Mutating a minibinder against an Escherichia adhesin regulatory protein

The target, an adhesin biosynthesis transcription regulatory family protein from Escherichia: MIKMSSPRYIEKELFWFVIDISNIRSEKVIYALHDHLVEGDTRMDVCDKYKVNPGYLSIKLKEFHRLHEKIKTFIHNNFDCQVDVKYVQDFNKY

The starting design, a 93-residue minibinder: NEIKRANKIVLKILAKGKEAVEKGGKLSEILEPFFDAGYLAKKYRKKDEIFARGYKLFLKIFAKQLDADSEEEIRKLALEFFEKAEKIFKEGQ

Backbone model:
């Protein structure tokens, strides 16, 4: 696996918004996803840290990304350019 | 106090949202008050049970909008939110 720093970490407020909409409820999994997606820790490190099965984390990571993409598509499709930017920034800023 | 003022603001936003639906406004004009209300509900959800209930409703409706097949369905779901949220936040007056 090519290990690169992600050029785009997810902002903390947006991460929790996606979690709020999701059906992901395991604290261990949520914190592992957070440290991976927000803080940039590797999948191996977060699985070790939180004692999460790597295969299970992979499934939940895919679920998270699918939902995040649905949200982005919804915003893009249903707002003009100025409004779309505003709502993305508002969720990230708050 | 701050919570009481926020409750009144949410009710005004909900009324604006219902008005936008009634006059057939652009979807963005309907969704703007929808997300404004959702944001305020989120902001105060840990400080007040009415806001927590409003936020839970917001999340439920938004999840359905993400899977909606048409703009008309998104509009109907927004109206459902405005009407049900109005009842919730009126209890906070």
């Amino acid at each position: 696996m090519i290990k690169m720093s992600s050029p785009r970490y997810i902002e903390k407020e947006l991460f929790w918004f996606v979690i709020d909409i999701s059906n992901i409820r395991s604290e261990k999994v949520i914190y592992a996803l957070h440290d991976h997606l927000v803080e940039g820790d590797t999948r191996m490190d977060v699985c070790d840290k939180y004692k999460v099965n790597p295969g299970y984390l992979s499934i939940k990571l895919k679920e998270f990304h699918r939902l995040h993409e649905k949200i982005k598509t919804f915003i893009h499709n249903n707002f003009d350019c100025q409004v779309d930017v505003k709502y993305v920034q508002d969720f990230n800023k708050y | 106090n701050e919570i009481k003022r926020a409750n009144k603001i949410v009710l005004k936003i909900l009324a604006k949202g219902k008005e936008a639906v009634e006059k057939g406004g652009k979807l963005s004009e309907i969704l703007e008050p929808f997300f404004d209300a959702g944001y305020l509900a989120k902001k105060y959800r840990k400080k007040d049970e009415i806001f927590a209930r409003g936020y839970k409703l917001f999340l439920k409706i938004f999840a359905k909008q993400l899977d909606a097949d048409s703009e008309e369905e998104i509009r109907k779901l927004a109206l459902e939110f405005f009407e049900k949220a109005e009842k919730i936040f009126k209890e906070g007056q």

The site on the target combined helical residues, including E13, F17, D20, I21, K70, I71, F74 and N78, with loop residues such as F79, D80, F91 and Y94. It was rich in aromatic side chains, with charged ones among them. The starting binder met it mainly through helix 2, which carried L31 and F35, and helix 3, which carried Y55, F58, F62, L66 and D67.

All structures and binding outcomes here were predicted by computer, not measured. Each mutant was built on, and compared with, the best design so far, called the template.

1. Together, E32F, Y55N and L59K likely disfavored complex formation, and strongly. In the template, E32 on helix 2 formed a salt bridge with target K86, while on helix 3, Y55 hydrogen-bonded to target D20 and L59 rested against it. The mutant could not be placed reliably on the target. Losing those polar partnerships may have mattered, but no single mutation could be blamed.

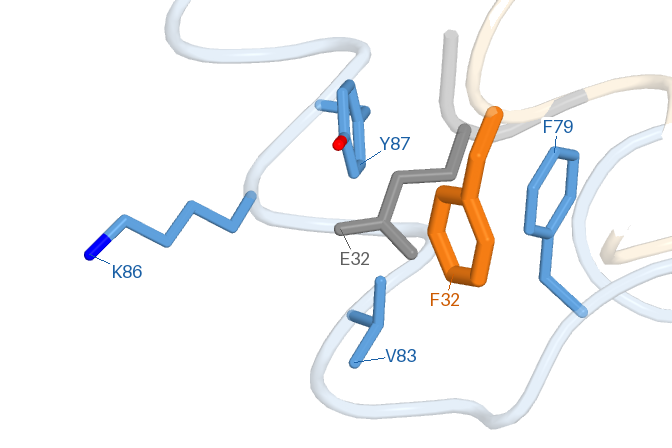
E32F near target F79, V83, K86 and Y87, with the old side chain in gray, the new one in orange and target residues in blue. Only one of the repeated predictions is pictured each time, with dashes for its possible hydrogen bonds; the text goes by what most predictions agree on, which may be fewer bonds.

2. The K42R variant was predicted to leave the binder better able to bind the target. K42, on helix 2, had only grazed target E13 and F17. Arginine formed salt bridges with target E13 and D20 and lay against F17, while binder Y55 gained packing against D20. Arginine's broad, flat guanidinium group probably suited a spot with two carboxylates and an aromatic ring. This mutant became the template.

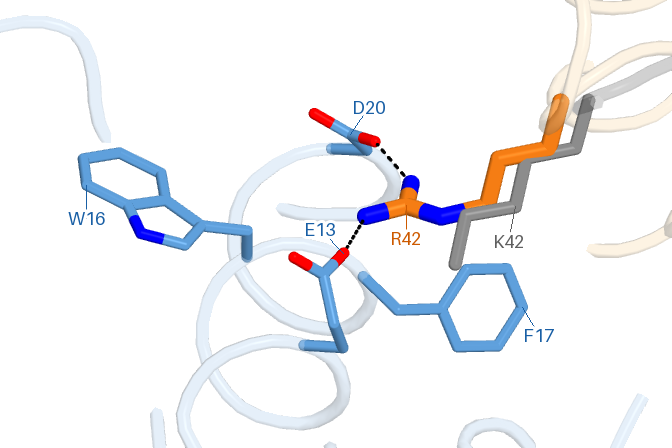
K42R beside target E13, W16, F17 and D20.

3. The V10A change was computed to be about neutral for binding. Neither valine nor alanine at this helix 1 position kept up any contact with the target, so the shorter side chain presumably cost the interface nothing. The template kept V10.

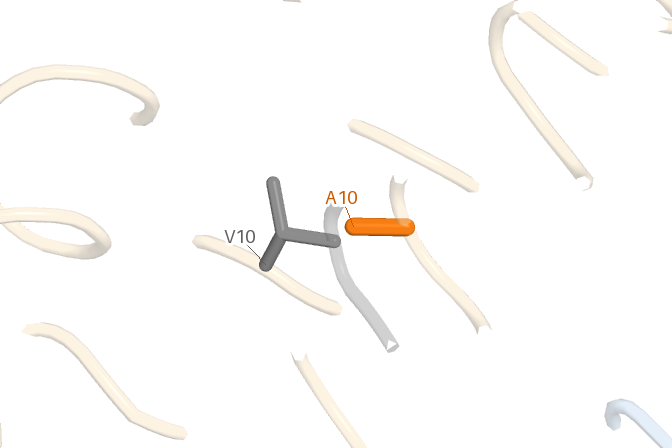
V10A, with no target residue near enough to be drawn.

4. Variant F62W behaved in the model as a severely compromised binder. On helix 3, tryptophan touched the same target residues as phenylalanine had: F17, I21, I71 and F74. Elsewhere, binder R42 lost its salt bridge to target E13 and gained contact with target W16. The larger ring may have fitted poorly and shifted the interface, although the contacts alone hardly explained so large a drop. F62 stayed.

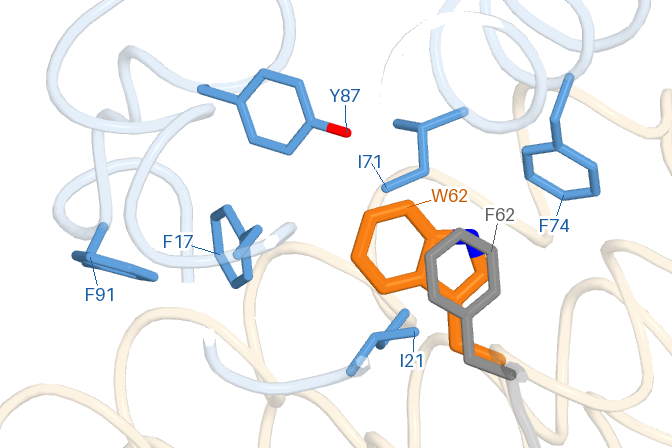
F62W among target F17, I21, I71 and F74.

5. The predicted outcome of L31Y, D36N and R42L was a greatly destabilized complex. All three lay on helix 2, where L31 had nestled against target F74, N78 and F79, and D36 had skimmed target Y94. No dependable binding arrangement emerged. Leucine could not reproduce the salt bridges of R42, and tyrosine may have crowded position 31, but these effects could not be separated.

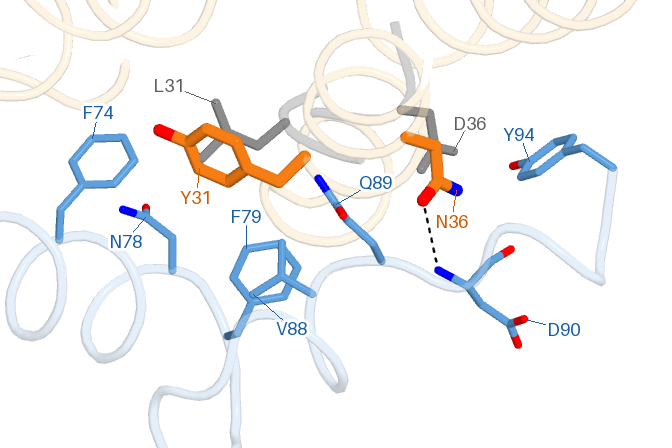
L31Y and D36N with target F74, N78, F79 and Y94.

6. Our model suggested that A63V did not appreciably affect recognition of the target. Alanine at this helix 3 position only brushed target I21, and so did valine. The extra hydrophobic bulk apparently found nothing more to bury, and the mutation was not kept.

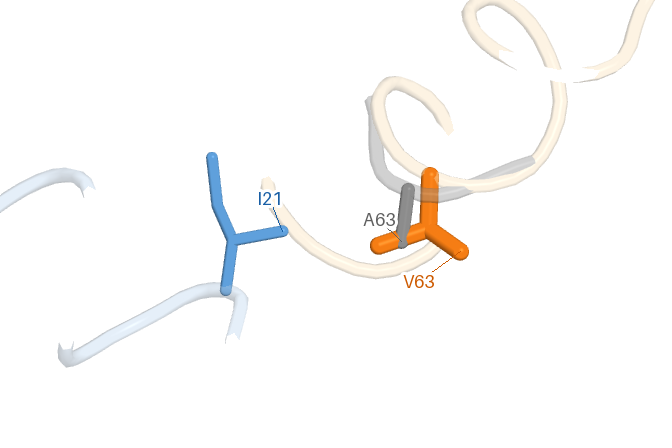
A63V next to target I21.

7. L27T likely left complex formation essentially unaffected. On helix 2, threonine sat against target N78 just as leucine had, suggesting that this contact did not need a large nonpolar side chain. Binder K26 gained a salt bridge with target D80, showing that an added contact need not bring a net gain. The template remained unchanged.

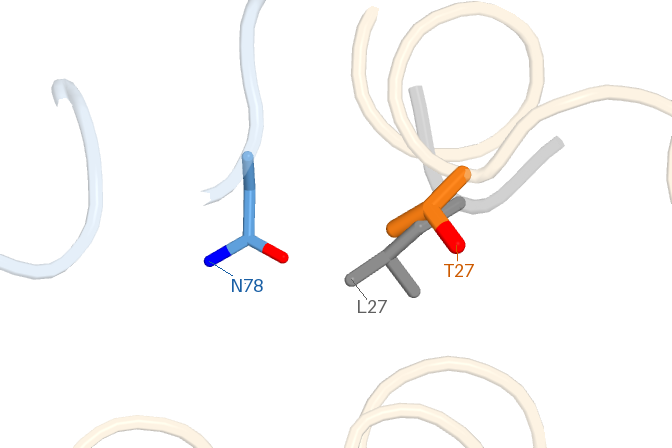
L27T next to target N78.

8. The variant with E32D, F58L and L59Q was expected to leave the binder far less able to bind the target. Position 32 had only glancing contact with target F79, both in this template and in the mutant. On helix 3, L58 lost the contact that F58 had made with target F17, and Q59 merely skirted target D20 and I21, whereas L59 had pressed against D20. Thinner packing along helix 3 was a plausible cause, though neither mutation there was tested alone.

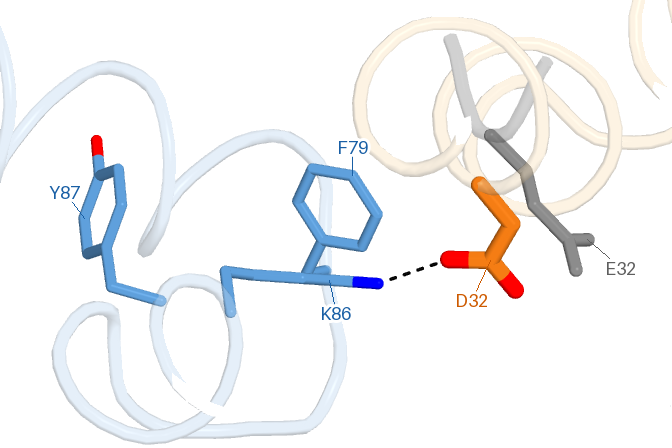
E32D near target F79, K86 and Y87.

9. The combined Y39D, L66F and D67L changes were predicted to hurt binding badly. In the template, Y39 on helix 2 lightly touched target F91, L66 lay against target K70, I71 and F74, and D67 paired with the charge of K70. The mutant gave no trustworthy complex. Possible causes included the removed salt bridge, extra bulk at position 66 and a new charge near an aromatic surface.

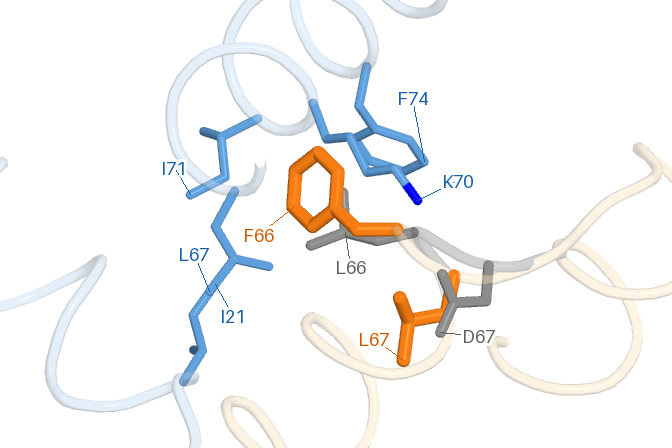
L66F and D67L with target I21, L67, K70, I71 and F74.

10. Variant L66W behaved computationally as a much poorer binder. Leucine had fitted against target K70, I71 and F74, but with tryptophan the model found no convincing way to seat the binder. Since this mutation came alone, it implicated position 66 directly, probably because there was too little room for an indole ring.

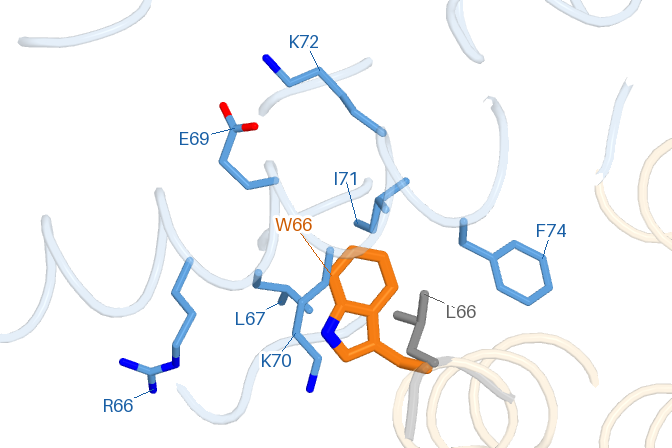
L66W laid onto the template's pose, near target L67, K70, I71 and F74.

11. The modelled outcome of L31A was a less stable complex. Leucine had reached target F74, N78 and F79, whereas alanine reached only F79, and binder F35 also lost its hold on F74. New contacts appeared from binder I9, K12 and I74 to target F91, Y94 and N78, respectively. They apparently did not make up for the packing lost around F74, and L31 was retained.

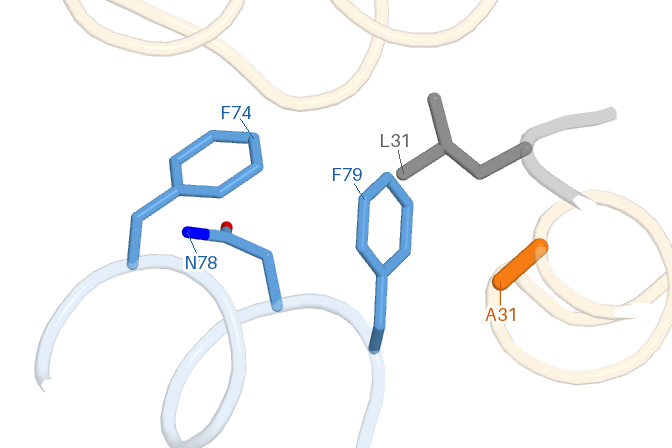
L31A beside target F74, N78 and F79.

12. Our model suggested that L31K, D36S and L66E together greatly hindered recognition of the target. The binder adopted a different pose, with S36 against target F74 and I75. K31 made no lasting contact, and E66 left the surface that leucine had covered, only grazing target D20 and R25. Burying a charge is costly, so replacing two interface leucines with charged residues may have driven the move.

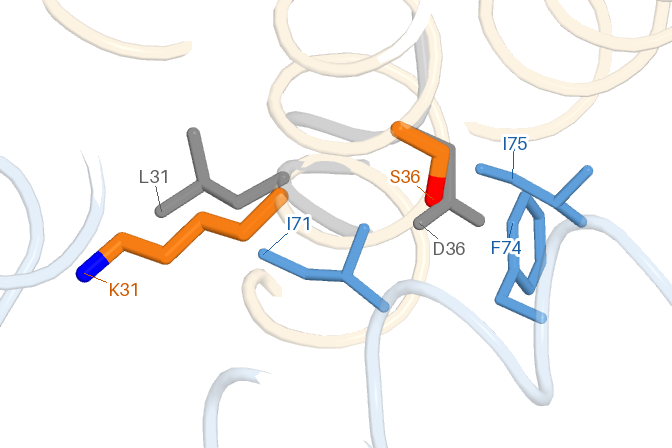
D36S and L31K near target I71, F74 and I75, with the old binder laid onto the new pose.

13. S28L, L31K and Y39V likely disfavored complex formation by a wide margin. On helix 2, L28 made firmer contact with target F79 than serine had, but K31 lost F79 while keeping target F74 and N78. Position 39 traded a faint contact with target F91 for one with Y94, and binder L27 came away from N78. Lysine at position 31 was again a suspect, though not an isolated one.

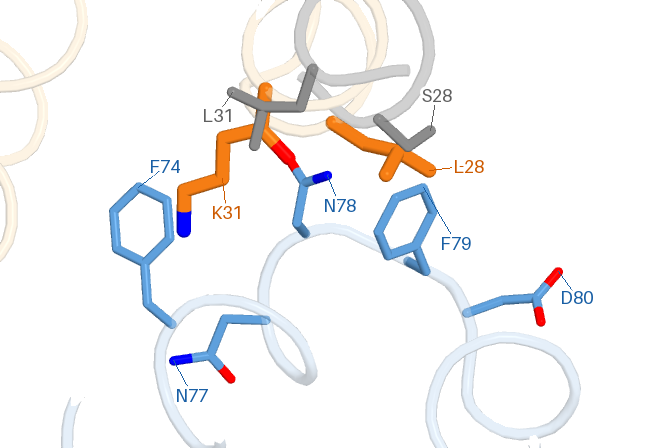
L31K and S28L with target F74, N78, F79 and D80.

14. The E32M variant was predicted to leave the binder about as able to bind the target as before. Glutamate had skimmed target F79, and methionine skimmed both F79 and Y94. Neither engaged closely, which may explain why removing the charge mattered little. E32 stayed in the template.

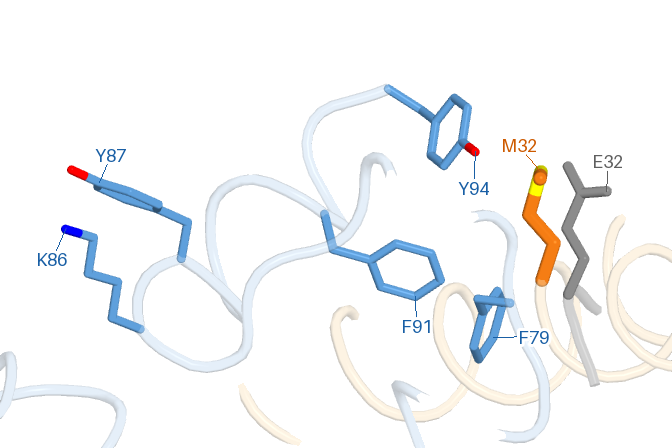
E32M near target F79, K86, Y87, F91 and Y94.

15. The Y55H, F62Y and L66Q changes were computed to hurt binding severely. Y55 had hydrogen-bonded to target D20, while F62 and L66 together had covered target F17, I21, K70, I71 and F74. No reliable pose was found for the mutant. Adding polar groups to this largely nonpolar patch probably contributed, as might the loss of the Y55 hydroxyl.

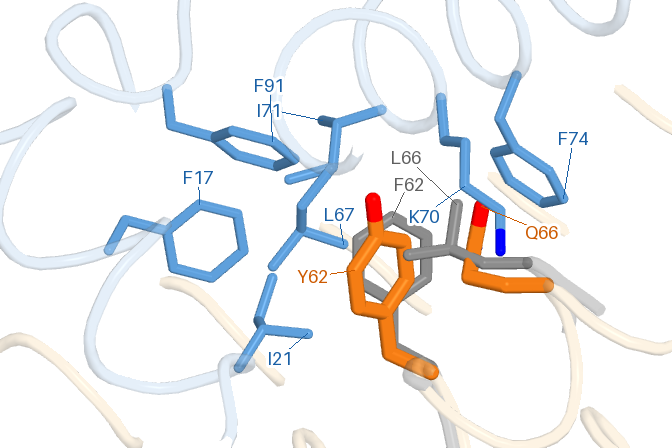
F62Y and L66Q laid onto the template's pose, near target F17, I21, K70, I71 and F74.

16. The variant with P33L, Y39M and Q65M behaved in the model as an improved binder. Where Y39 had scarcely reached target F91, M39 settled against F17, F91 and Y94. Position 33 on helix 2 still made no steady contact, and M65 on helix 3 kept glutamine's contact with target F74. Binder K26 gained a salt bridge and S28 a hydrogen bond to target D80, and binder E32 closed onto target F79, though binder F35 lost F74. Flexible methionine may have fitted better among the rings, and removing proline may have steadied helix 2, but the credit could not be divided. This mutant became the template.

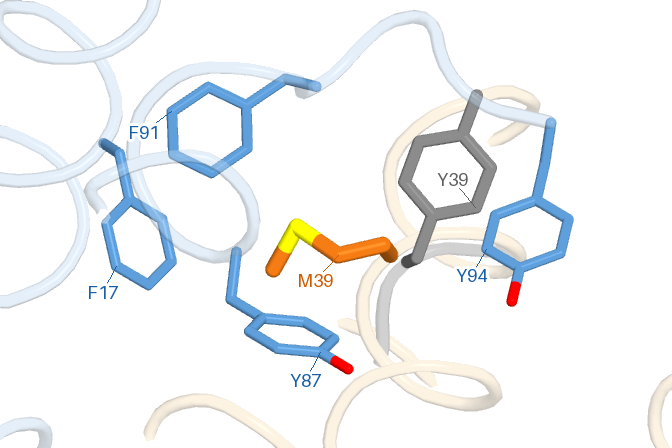
Y39M among target F17, Y87, F91 and Y94.

The best design overall carried K42R, P33L, Y39M and Q65M, and was predicted to bind far better than the starting design, with a confidently modelled interface.

Its sequence: NEIKRANKIVLKILAKGKEAVEKGGKLSEILELFFDAGMLARKYRKKDEIFARGYKLFLKIFAKMLDADSEEEIRKLALEFFEKAEKIFKEGQ

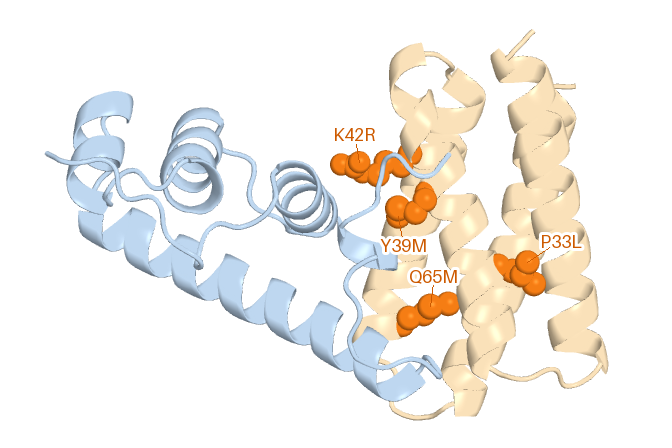
The whole final complex, with the target in pale blue, the binder in pale orange and side chains that differ from the start as orange spheres.

Against this target, the predictions favored a closely fitted hydrophobic center. Binder L31 covered target F74 and F79, while binder F58, F62 and L66 between them covered target F17, I21, I71 and F74. Methionines at binder positions 39 and 65 also met aromatic rings, though they were tested only together with L33.

Around that center, the predictions favored matching polar groups, most clearly arginine at binder position 42 to span target E13 and D20. The final model also paired binder Y55 with target D20, binder D67 with target K70, binder K26 and S28 with target D80, and binder D36 with target K93 and Y94.

The substitutions tried at binder positions 10, 27 and 63, like methionine at 32, made little predicted difference. The predictions argued against tryptophan at 62 or 66 and alanine at 31. Less directly, through combined mutants, they also argued against charged or polar side chains at those three positions.